# Reading a Nanobody's Interface with SixA

The target is phosphohistidine phosphatase SixA from Puniceicoccales: MRLYLLRHAEASYDAPSDSERELTPKGEKSIEKLCGLLKPKEFGDLLAVHHSTLLRAKQTAQLFREGLGLSIPQIEIAGLAPENDPLALLSFLHGSDKDLMIVGHNPHLSILTAWLLTGNPSADCIDFKKSGLLCLERGSGPSFRRPAGVWVLSWFLTNNPVSN

The starting binder is a 124-residue nanobody: QVKLEESGGGSVQTGGSLRLTCAASGRTDSIGFMGWFRQAPGKEREFVSGISWDGSLKGYADSVKGRFTISRDNAKNTVDLQMNSLKPEDTAIYYCAASHNWLAFVAVDPDTYWGQGTQVTVSS

Backbone model:
């Protein structure tokens, strides 16, 4: 099972509320660039693109699907906001060989990644940049020490690690 | 085993509301998620909404977000789908489903439990 974590792209603060912040043109272009680095066949086992309730995550999910020509459904999930507890996702991560994608936010994604990779949500082991796409693969199932199983970083794509 | 029974379907005009209820019985201790799929004539069955057994996670297809609300009653082992601002495109047979985890639920794994379905018809 692969888990794809995508942090939403750059969004404007010019909005009626935080939940209504929209992607900037620069943010939209960053997702187009990300899609240019990927092949649609890599997502053949992906059933859906899940995203948080925030508009910037929904828009990021839409652009990702469109940029790769994916016909899979887009599903909004309550519980993926920046302040939500990543440990609540245990039931999300168990029981299937199918691949999962979540479009979300920091610190939620960074804490989730640290927890899955190290067993310690406080490990501070990832700089999860906007428009960053991270692929984790489950190495072994749940155990007493690792209730979410043991996960291995397969790859992490950022827009440009050294940008002007 | 798990048995699922839907109720609350029917006919309504565009802009109207309906509330669907699904009651679970039998070995419900294995349920991790419950929710709804729908199948319009000539189309494949599609995900509508799901909720975790403890209520901590809810999911909606983007086509229904803002109009539909899923909720559960732990004491009655029921899950409700409140459907507001209904459109003709929402016309379908609505199926209650249950599975042990989210991915099994969304993937429609072979061990998914199904109700018999309830018809929802939205006229223009």
């Amino acid at each position: 099972m692969r888990l794809y974590l995508l942090r939403h792209a750059e969004a404007s603060y010019d909005a009626p509320s935080d939940s209504e912040r929209e992607l900037t043109p620069k943010g939209e272009k960053s997702i187009e660039k990300l899609c240019g680095l990927l092949k649609p066949k890599e997502f053949g086992d992906l059933l859906a693109v899940h995203h948080s309730t925030l508009l910037r995550a929904k828009q990021t999910a839409q652009l990702f699907r469109e940029g790769l020509g994916l016909s899979i459904p887009q599903i909004e999930i309550a519980g993926l906001a920046p302040e939500n507890d990543p440990l609540a996702l245990l039931s999300f991560l168990h029981g299937s060989d199918k691949d999962l994608m979540i479009v979300g936010h920091n610190p939620h994604l960074s804490i989730l990644t640290a927890w899955l990779l190290t067993g310690n949500p406080s490990a501070d082991c990832i700089d999860f940049k906007k428009s960053g796409l991270l692929c984790l693969e489950r190495g072994s199932g749940p155990s007493f020490r690792r209730p979410a199983g043991v996960w291995v970083l397969s790859w992490f794509l950022t827009n440009n690690p050294v940008s002007n | 085993q798990v048995k699922l029974e839907e109720s609350g379907g029917g006919s309504v005009q565009t802009g109207g509301s309906l509330r669907l209820t699904c009651a679970a019985s039998g070995r419900t201790d294995s349920i991790g998620f419950m929710g709804w799929f729908r199948q319009a004539p000539g189309k494949e069955r599609e995900f509508v909404s799901g909720i975790s057994w403890d209520g901590s996670l809810k999911g909606y297809a983007d086509s229904v977000k803002g109009r539909f609300t899923i909720s559960r009653d732990n004491a009655k082992n029921t899950v409700d789908l409140q459907m507001n601002s209904l459109k003709p495109e929402d016309t379908a047979i609505y199926y209650c489903a249950a599975s042990h985890n989210w991915l099994a639920f969304v993937a429609v794994d072979p061990d998914t439990y199904w109700g018999q379905g309830t018809q929802v018809t939205v006229s223009s």

The site spans target strands carrying His50 and Gln74 to Ile77, a helix bearing Ser91 and Phe92, and the loop from His94 to Lys98. Numbering is sequential along each chain, not by an antibody scheme. All structures and binding effects are computed, and none has been tested experimentally.

Each trial edits the best binder so far, called the parent sequence.

## Trial 1

Lys58 in CDR2 makes a backbone hydrogen bond with target Ala78, and Val106 in CDR3 grazes target Ile75. Do Lys58 to Arg and Val106 to Asn together improve or spoil binding?

Prediction: They spoil it badly, leaving no reliable bound structure. A polar amide may suit Ile75 poorly, but either edit could be responsible.

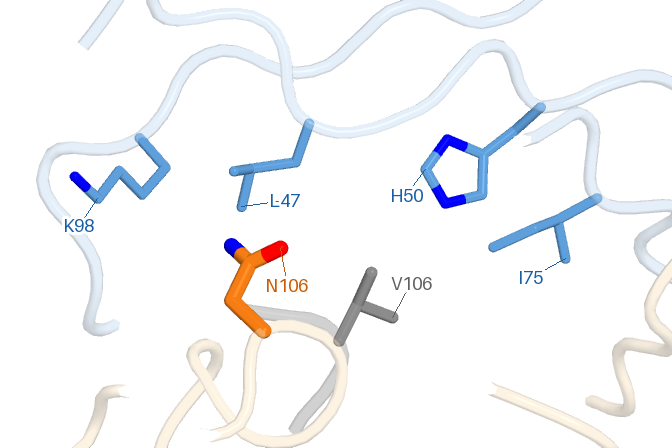
Val106 to Asn (old side chain gray, new orange), overlaid on the parent's pose, with target Leu47, His50, Ile75 and Lys98 in blue. Dashes in these pictures mark polar contacts in a single prediction; the text counts only contacts that most of the models share.

## Trial 2

Ala104 in CDR3 brushes target Ser96. Would Ala104 to Trp hurt the binder's grip?

Prediction: Yes, severely. No convincing complex emerges, perhaps because the large indole lacks room.

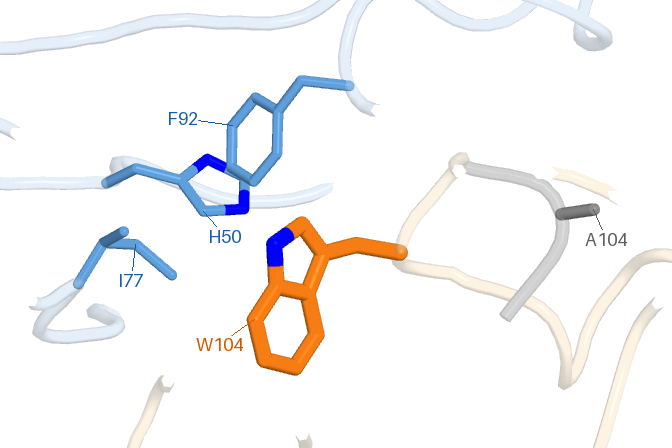
Ala104 to Trp, overlaid on the parent's pose, with target His50, Ile77 and Phe92.

## Trial 3

Leu103 in CDR3 rests against target Met1, Ser96 and Leu100. Is Leu103 to Thr affinity-enhancing, affinity-reducing or neutral?

Prediction: Affinity-enhancing, so it enters the parent sequence. Threonine keeps target Ser96 and Leu100 and trades Met1 for Leu47, which binder Ala107 stops pressing against. A shorter side chain probably fits better beside the target's loop.

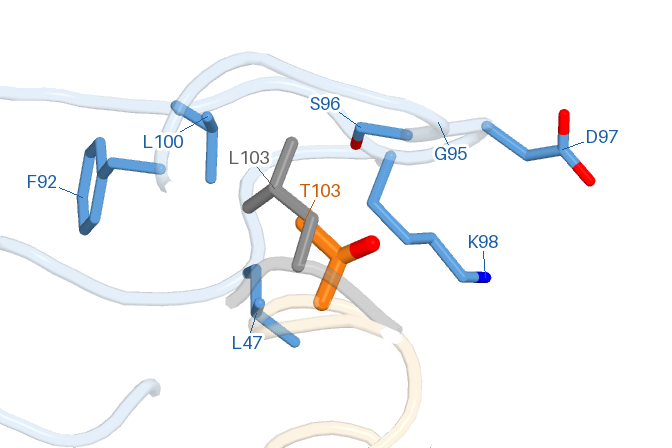
Leu103 to Thr, with target Leu47, Ser96 and Leu100 among its neighbors.

## Trial 4

Ala104 now has no consistent target partner. Does Ala104 to Trp help or harm binding here?

Prediction: It harms it greatly, and the binder finds no dependable placement. A residue without contacts may still have little space around it.

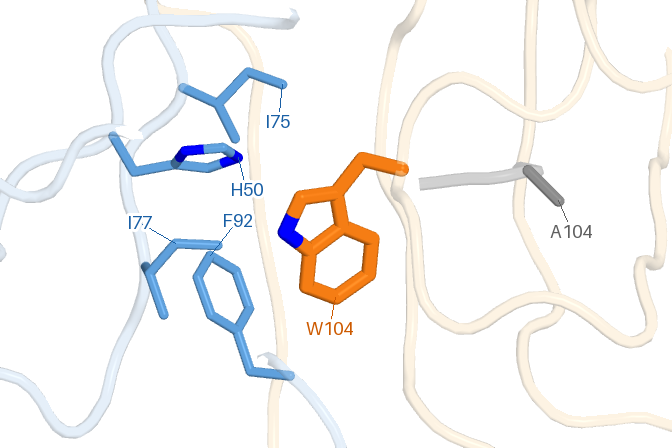
Ala104 to Trp, overlaid on the parent's pose, with target His50, Ile75, Ile77 and Phe92.

## Trial 5

Thr103 meets target Leu47, Ser96 and Leu100, while Ala107 skims that same leucine, Leu47. Would Thr103 to His with Ala107 to Ile loosen the grip?

Prediction: Yes, drastically, with no credible docking. Both edits add bulk near target Leu47, so crowding is plausible, though neither is tested alone.

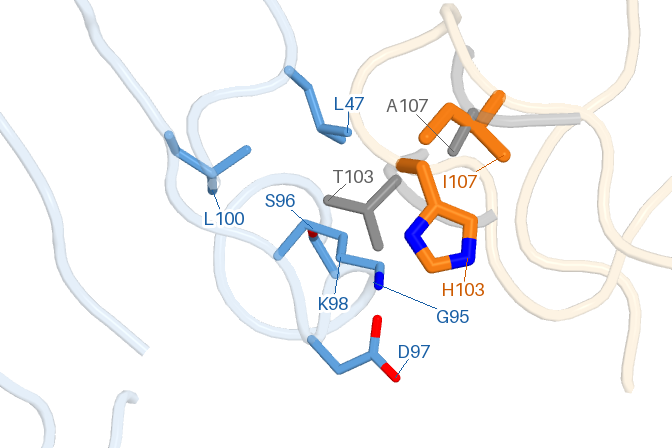
Thr103 to His and Ala107 to Ile, with target Leu47, Ser96 and Leu100.

## Trial 6

Trp102 in CDR3 hydrogen-bonds to target His50 and lies against His50, Ile75, Ile77 and Phe92. Val106 contacts target Leu47 and Ile75. How would you classify Trp102 to Leu with Val106 to Ala?

Prediction: Strongly affinity-reducing, with no reliable complex. Both edits remove hydrophobic surface, and leucine's side chain cannot hydrogen-bond. The losses may compound, but their shares are unknown.

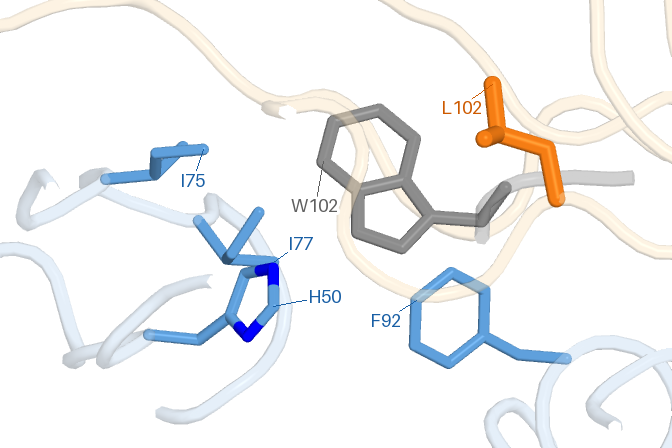
Trp102 to Leu, with target His50, Ile75, Ile77 and Phe92.

## Trial 7

Lys58 holds target Ala78 backbone to backbone. Does Lys58 to Thr improve or spoil binding?

Prediction: It seems to do neither, and the parent sequence stays. The hydrogen bond drops out, threonine only grazes target Glu76, Ile77 and Ala78, and binder Ala107 regains target Leu47. The lysine itself appears dispensable.

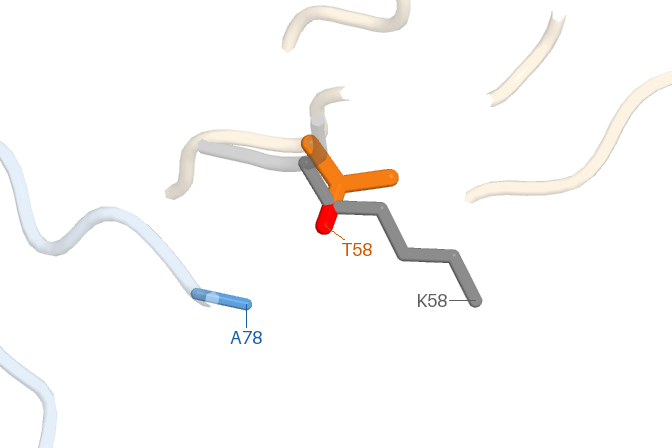
Lys58 to Thr, with target Ala78.

## Trial 8

Gly59 in CDR2 lightly touches the target strand from Ile75 to Ile77. Would Gly59 to Lys hurt the grip?

Prediction: Yes, badly, and no trustworthy arrangement remains. Its neighbors, binder Lys58 and Tyr60, both bond to the target's backbone, so the chains probably run too close here for a long side chain.

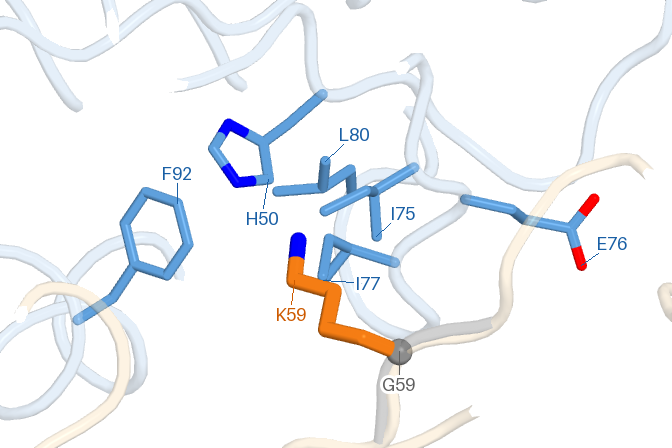
Gly59 to Lys, overlaid on the parent's pose, with target Ile75, Glu76 and Ile77.

## Trial 9

Thr103 sits against target Leu47, Ser96 and Leu100. Does Thr103 to Pro count as affinity-enhancing, affinity-reducing or neutral?

Prediction: Neutral, so threonine stays. Proline keeps target Ser96 and Leu100, while binder Ala107 takes over Leu47. Compactness may matter more here than threonine's hydroxyl.

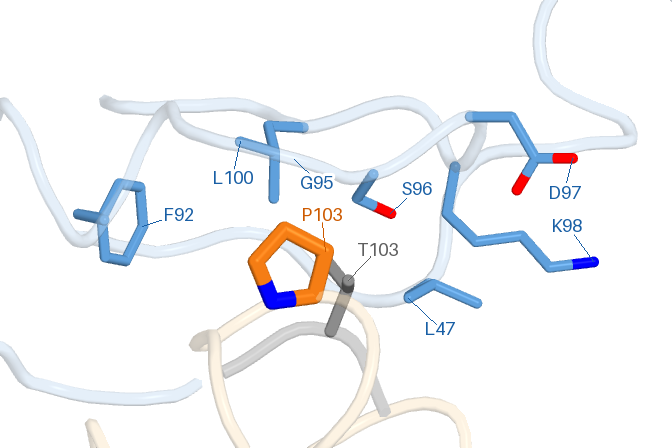
Thr103 to Pro, with target Leu47, Ser96 and Leu100.

## Trial 10

Thr103 has the same target partners but no hydrogen bond to them. Does Thr103 to Ser improve or spoil binding?

Prediction: It improves it and is carried forward. Serine hydrogen-bonds to target Ser96 and nestles against Ser96 and Lys98, while binder Asn101 picks up a hydrogen bond to the backbone of target His94. Shedding a methyl group may let the hydroxyl settle against this polar loop.

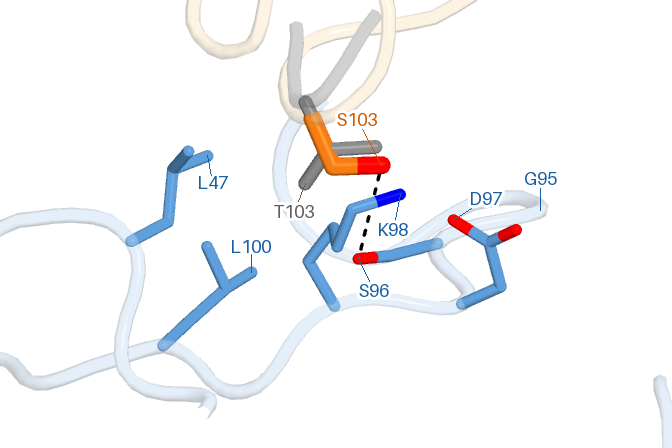
Thr103 to Ser, with target Ser96, Asp97 and Lys98.

## Trial 11

Ser52 in CDR2 just reaches target Ser91. Would Ser52 to Leu weaken the grip?

Prediction: Yes, considerably. Leucine does contact target Ser91 and Phe92, and new hydrogen bonds join binder Asp54 to target Ser91 and the backbones of binder Trp102 and target Gly95. However, Trp102 loses its bond to target His50, Asn101 its bond to target His94, and Phe33 its contact with target Ser91. The added bulk seems to shift the binder out of a better fit.

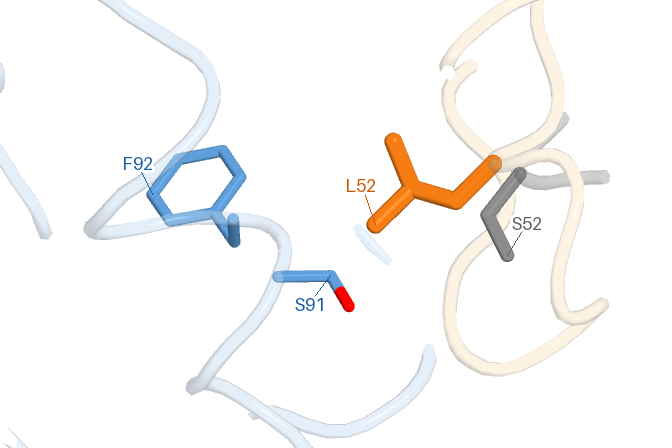
Ser52 to Leu, with target Ser91 and Phe92.

## Trial 12

Trp102 hydrogen-bonds to target His50 and also covers Ile75, Ile77 and Phe92. Which class does Trp102 to Tyr fall into?

Prediction: Affinity-reducing. Tyrosine keeps the His50 bond and Phe92 contact and reaches target Leu100, but loses both isoleucines. Binder Asn101 also loses its bond to target His94. The smaller ring apparently cannot span this hydrophobic patch.

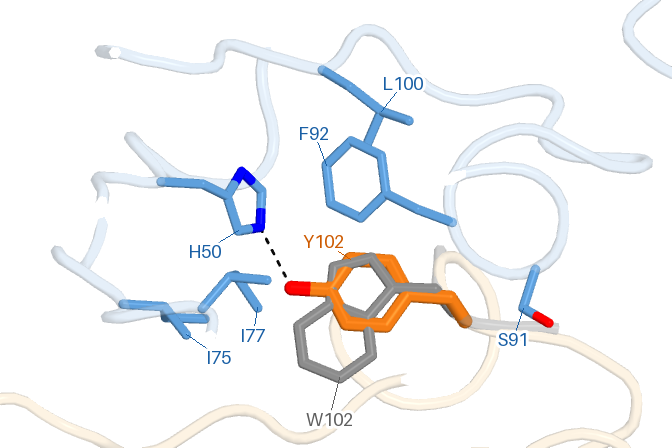
Trp102 to Tyr, with target His50, Ile75, Ile77, Phe92 and Leu100.

## Trial 13

Neither His100 nor Pro110 in CDR3 touches the target consistently. Do His100 to Arg and Pro110 to Glu together help or harm binding?

Prediction: They help, and both join the parent sequence. Neither new residue makes lasting target contact, so the contacts do not explain the gain. An effect on CDR3's shape is possible, but neither edit can be credited alone.

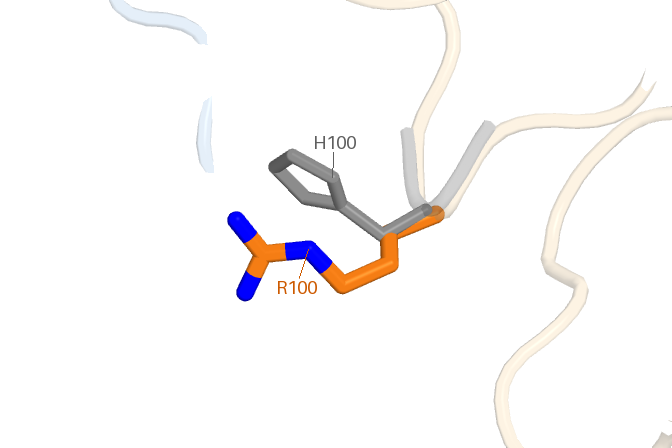
His100 to Arg, with no target residue near enough to draw.

## Trial 14

In this parent sequence, Trp102 retains target His50, Ile75, Ile77 and Phe92. Would Trp102 to Tyr hurt the grip now?

Prediction: Yes, and by a wide margin. Tyrosine again bonds to target His50 and meets Phe92 and Leu100 while giving up Ile75 and Ile77. The hydrogen bond alone seems insufficient.

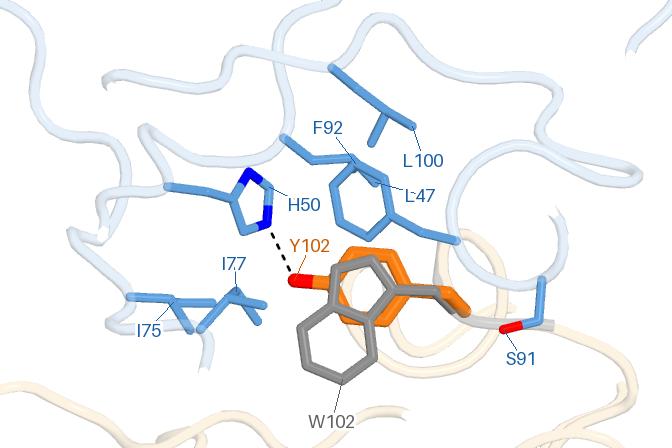
Trp102 to Tyr, with target His50, Ile75, Ile77, Phe92 and Leu100.

## Trial 15

Ala104 still has no steady target partner. Is Ala104 to Trp affinity-enhancing, affinity-reducing or neutral in this setting?

Prediction: Sharply affinity-reducing, with no convincing bound structure. The same result in three parent sequences suggests a persistent lack of room.

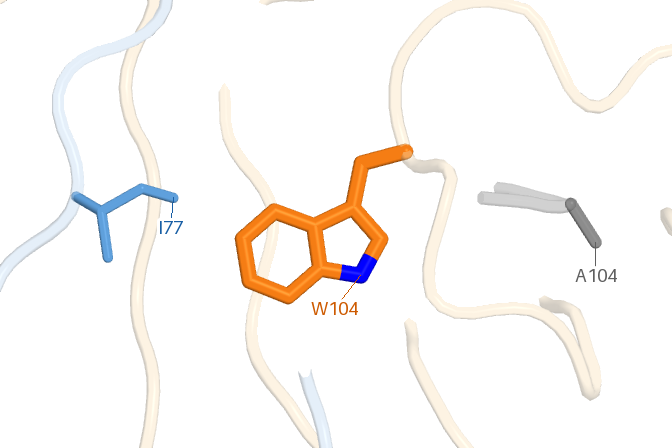
Ala104 to Trp, overlaid on the parent's pose, with target Ile77.

## What this target wants

The best design comes from trial 13 and carries His100 to Arg, Leu103 to Ser and Pro110 to Glu. Its predicted binding is far better than the starting design's.

Final sequence: QVKLEESGGGSVQTGGSLRLTCAASGRTDSIGFMGWFRQAPGKEREFVSGISWDGSLKGYADSVKGRFTISRDNAKNTVDLQMNSLKPEDTAIYYCAASRNWSAFVAVDEDTYWGQGTQVTVSS

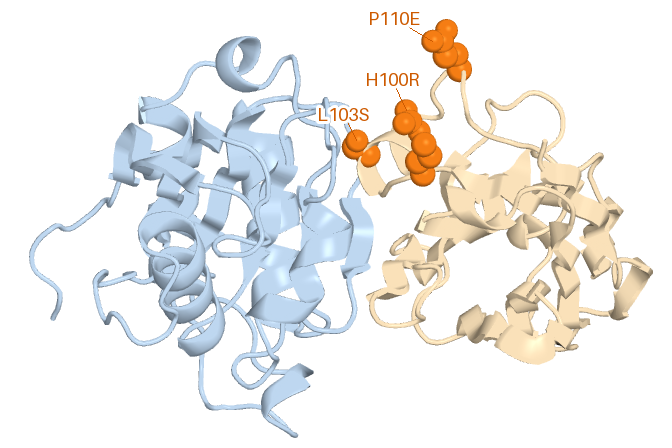
The final complex, with the target pale blue, the binder pale orange and the changed side chains as orange spheres.

The predictions favor tryptophan at binder position 102, bonding to target His50 while covering Ile75, Ile77 and Phe92. Binder Phe47, Leu57 and Val106 add hydrophobic contact around that patch. At 103 they favor small serine, which in the final model hydrogen-bonds to target Ser96 and the Asp97 backbone. Nearby, binder Asn101 bonds to the backbone of target Gly95.

Along the target's strands, the modeled interface uses backbone bonds from binder Lys58 and Tyr60 to target Ala78 and Glu76. Binder Lys65 forms a salt bridge with target Glu76, and binder Asp62 hydrogen-bonds to target His51 and Gln74. Binder Arg100 and Glu110 are favored as a pair, for reasons that remain unclear.

The predictions disfavor a smaller residue at binder position 102 and added bulk at 52, 59 or 104, where sparse contact does not seem to mean free space.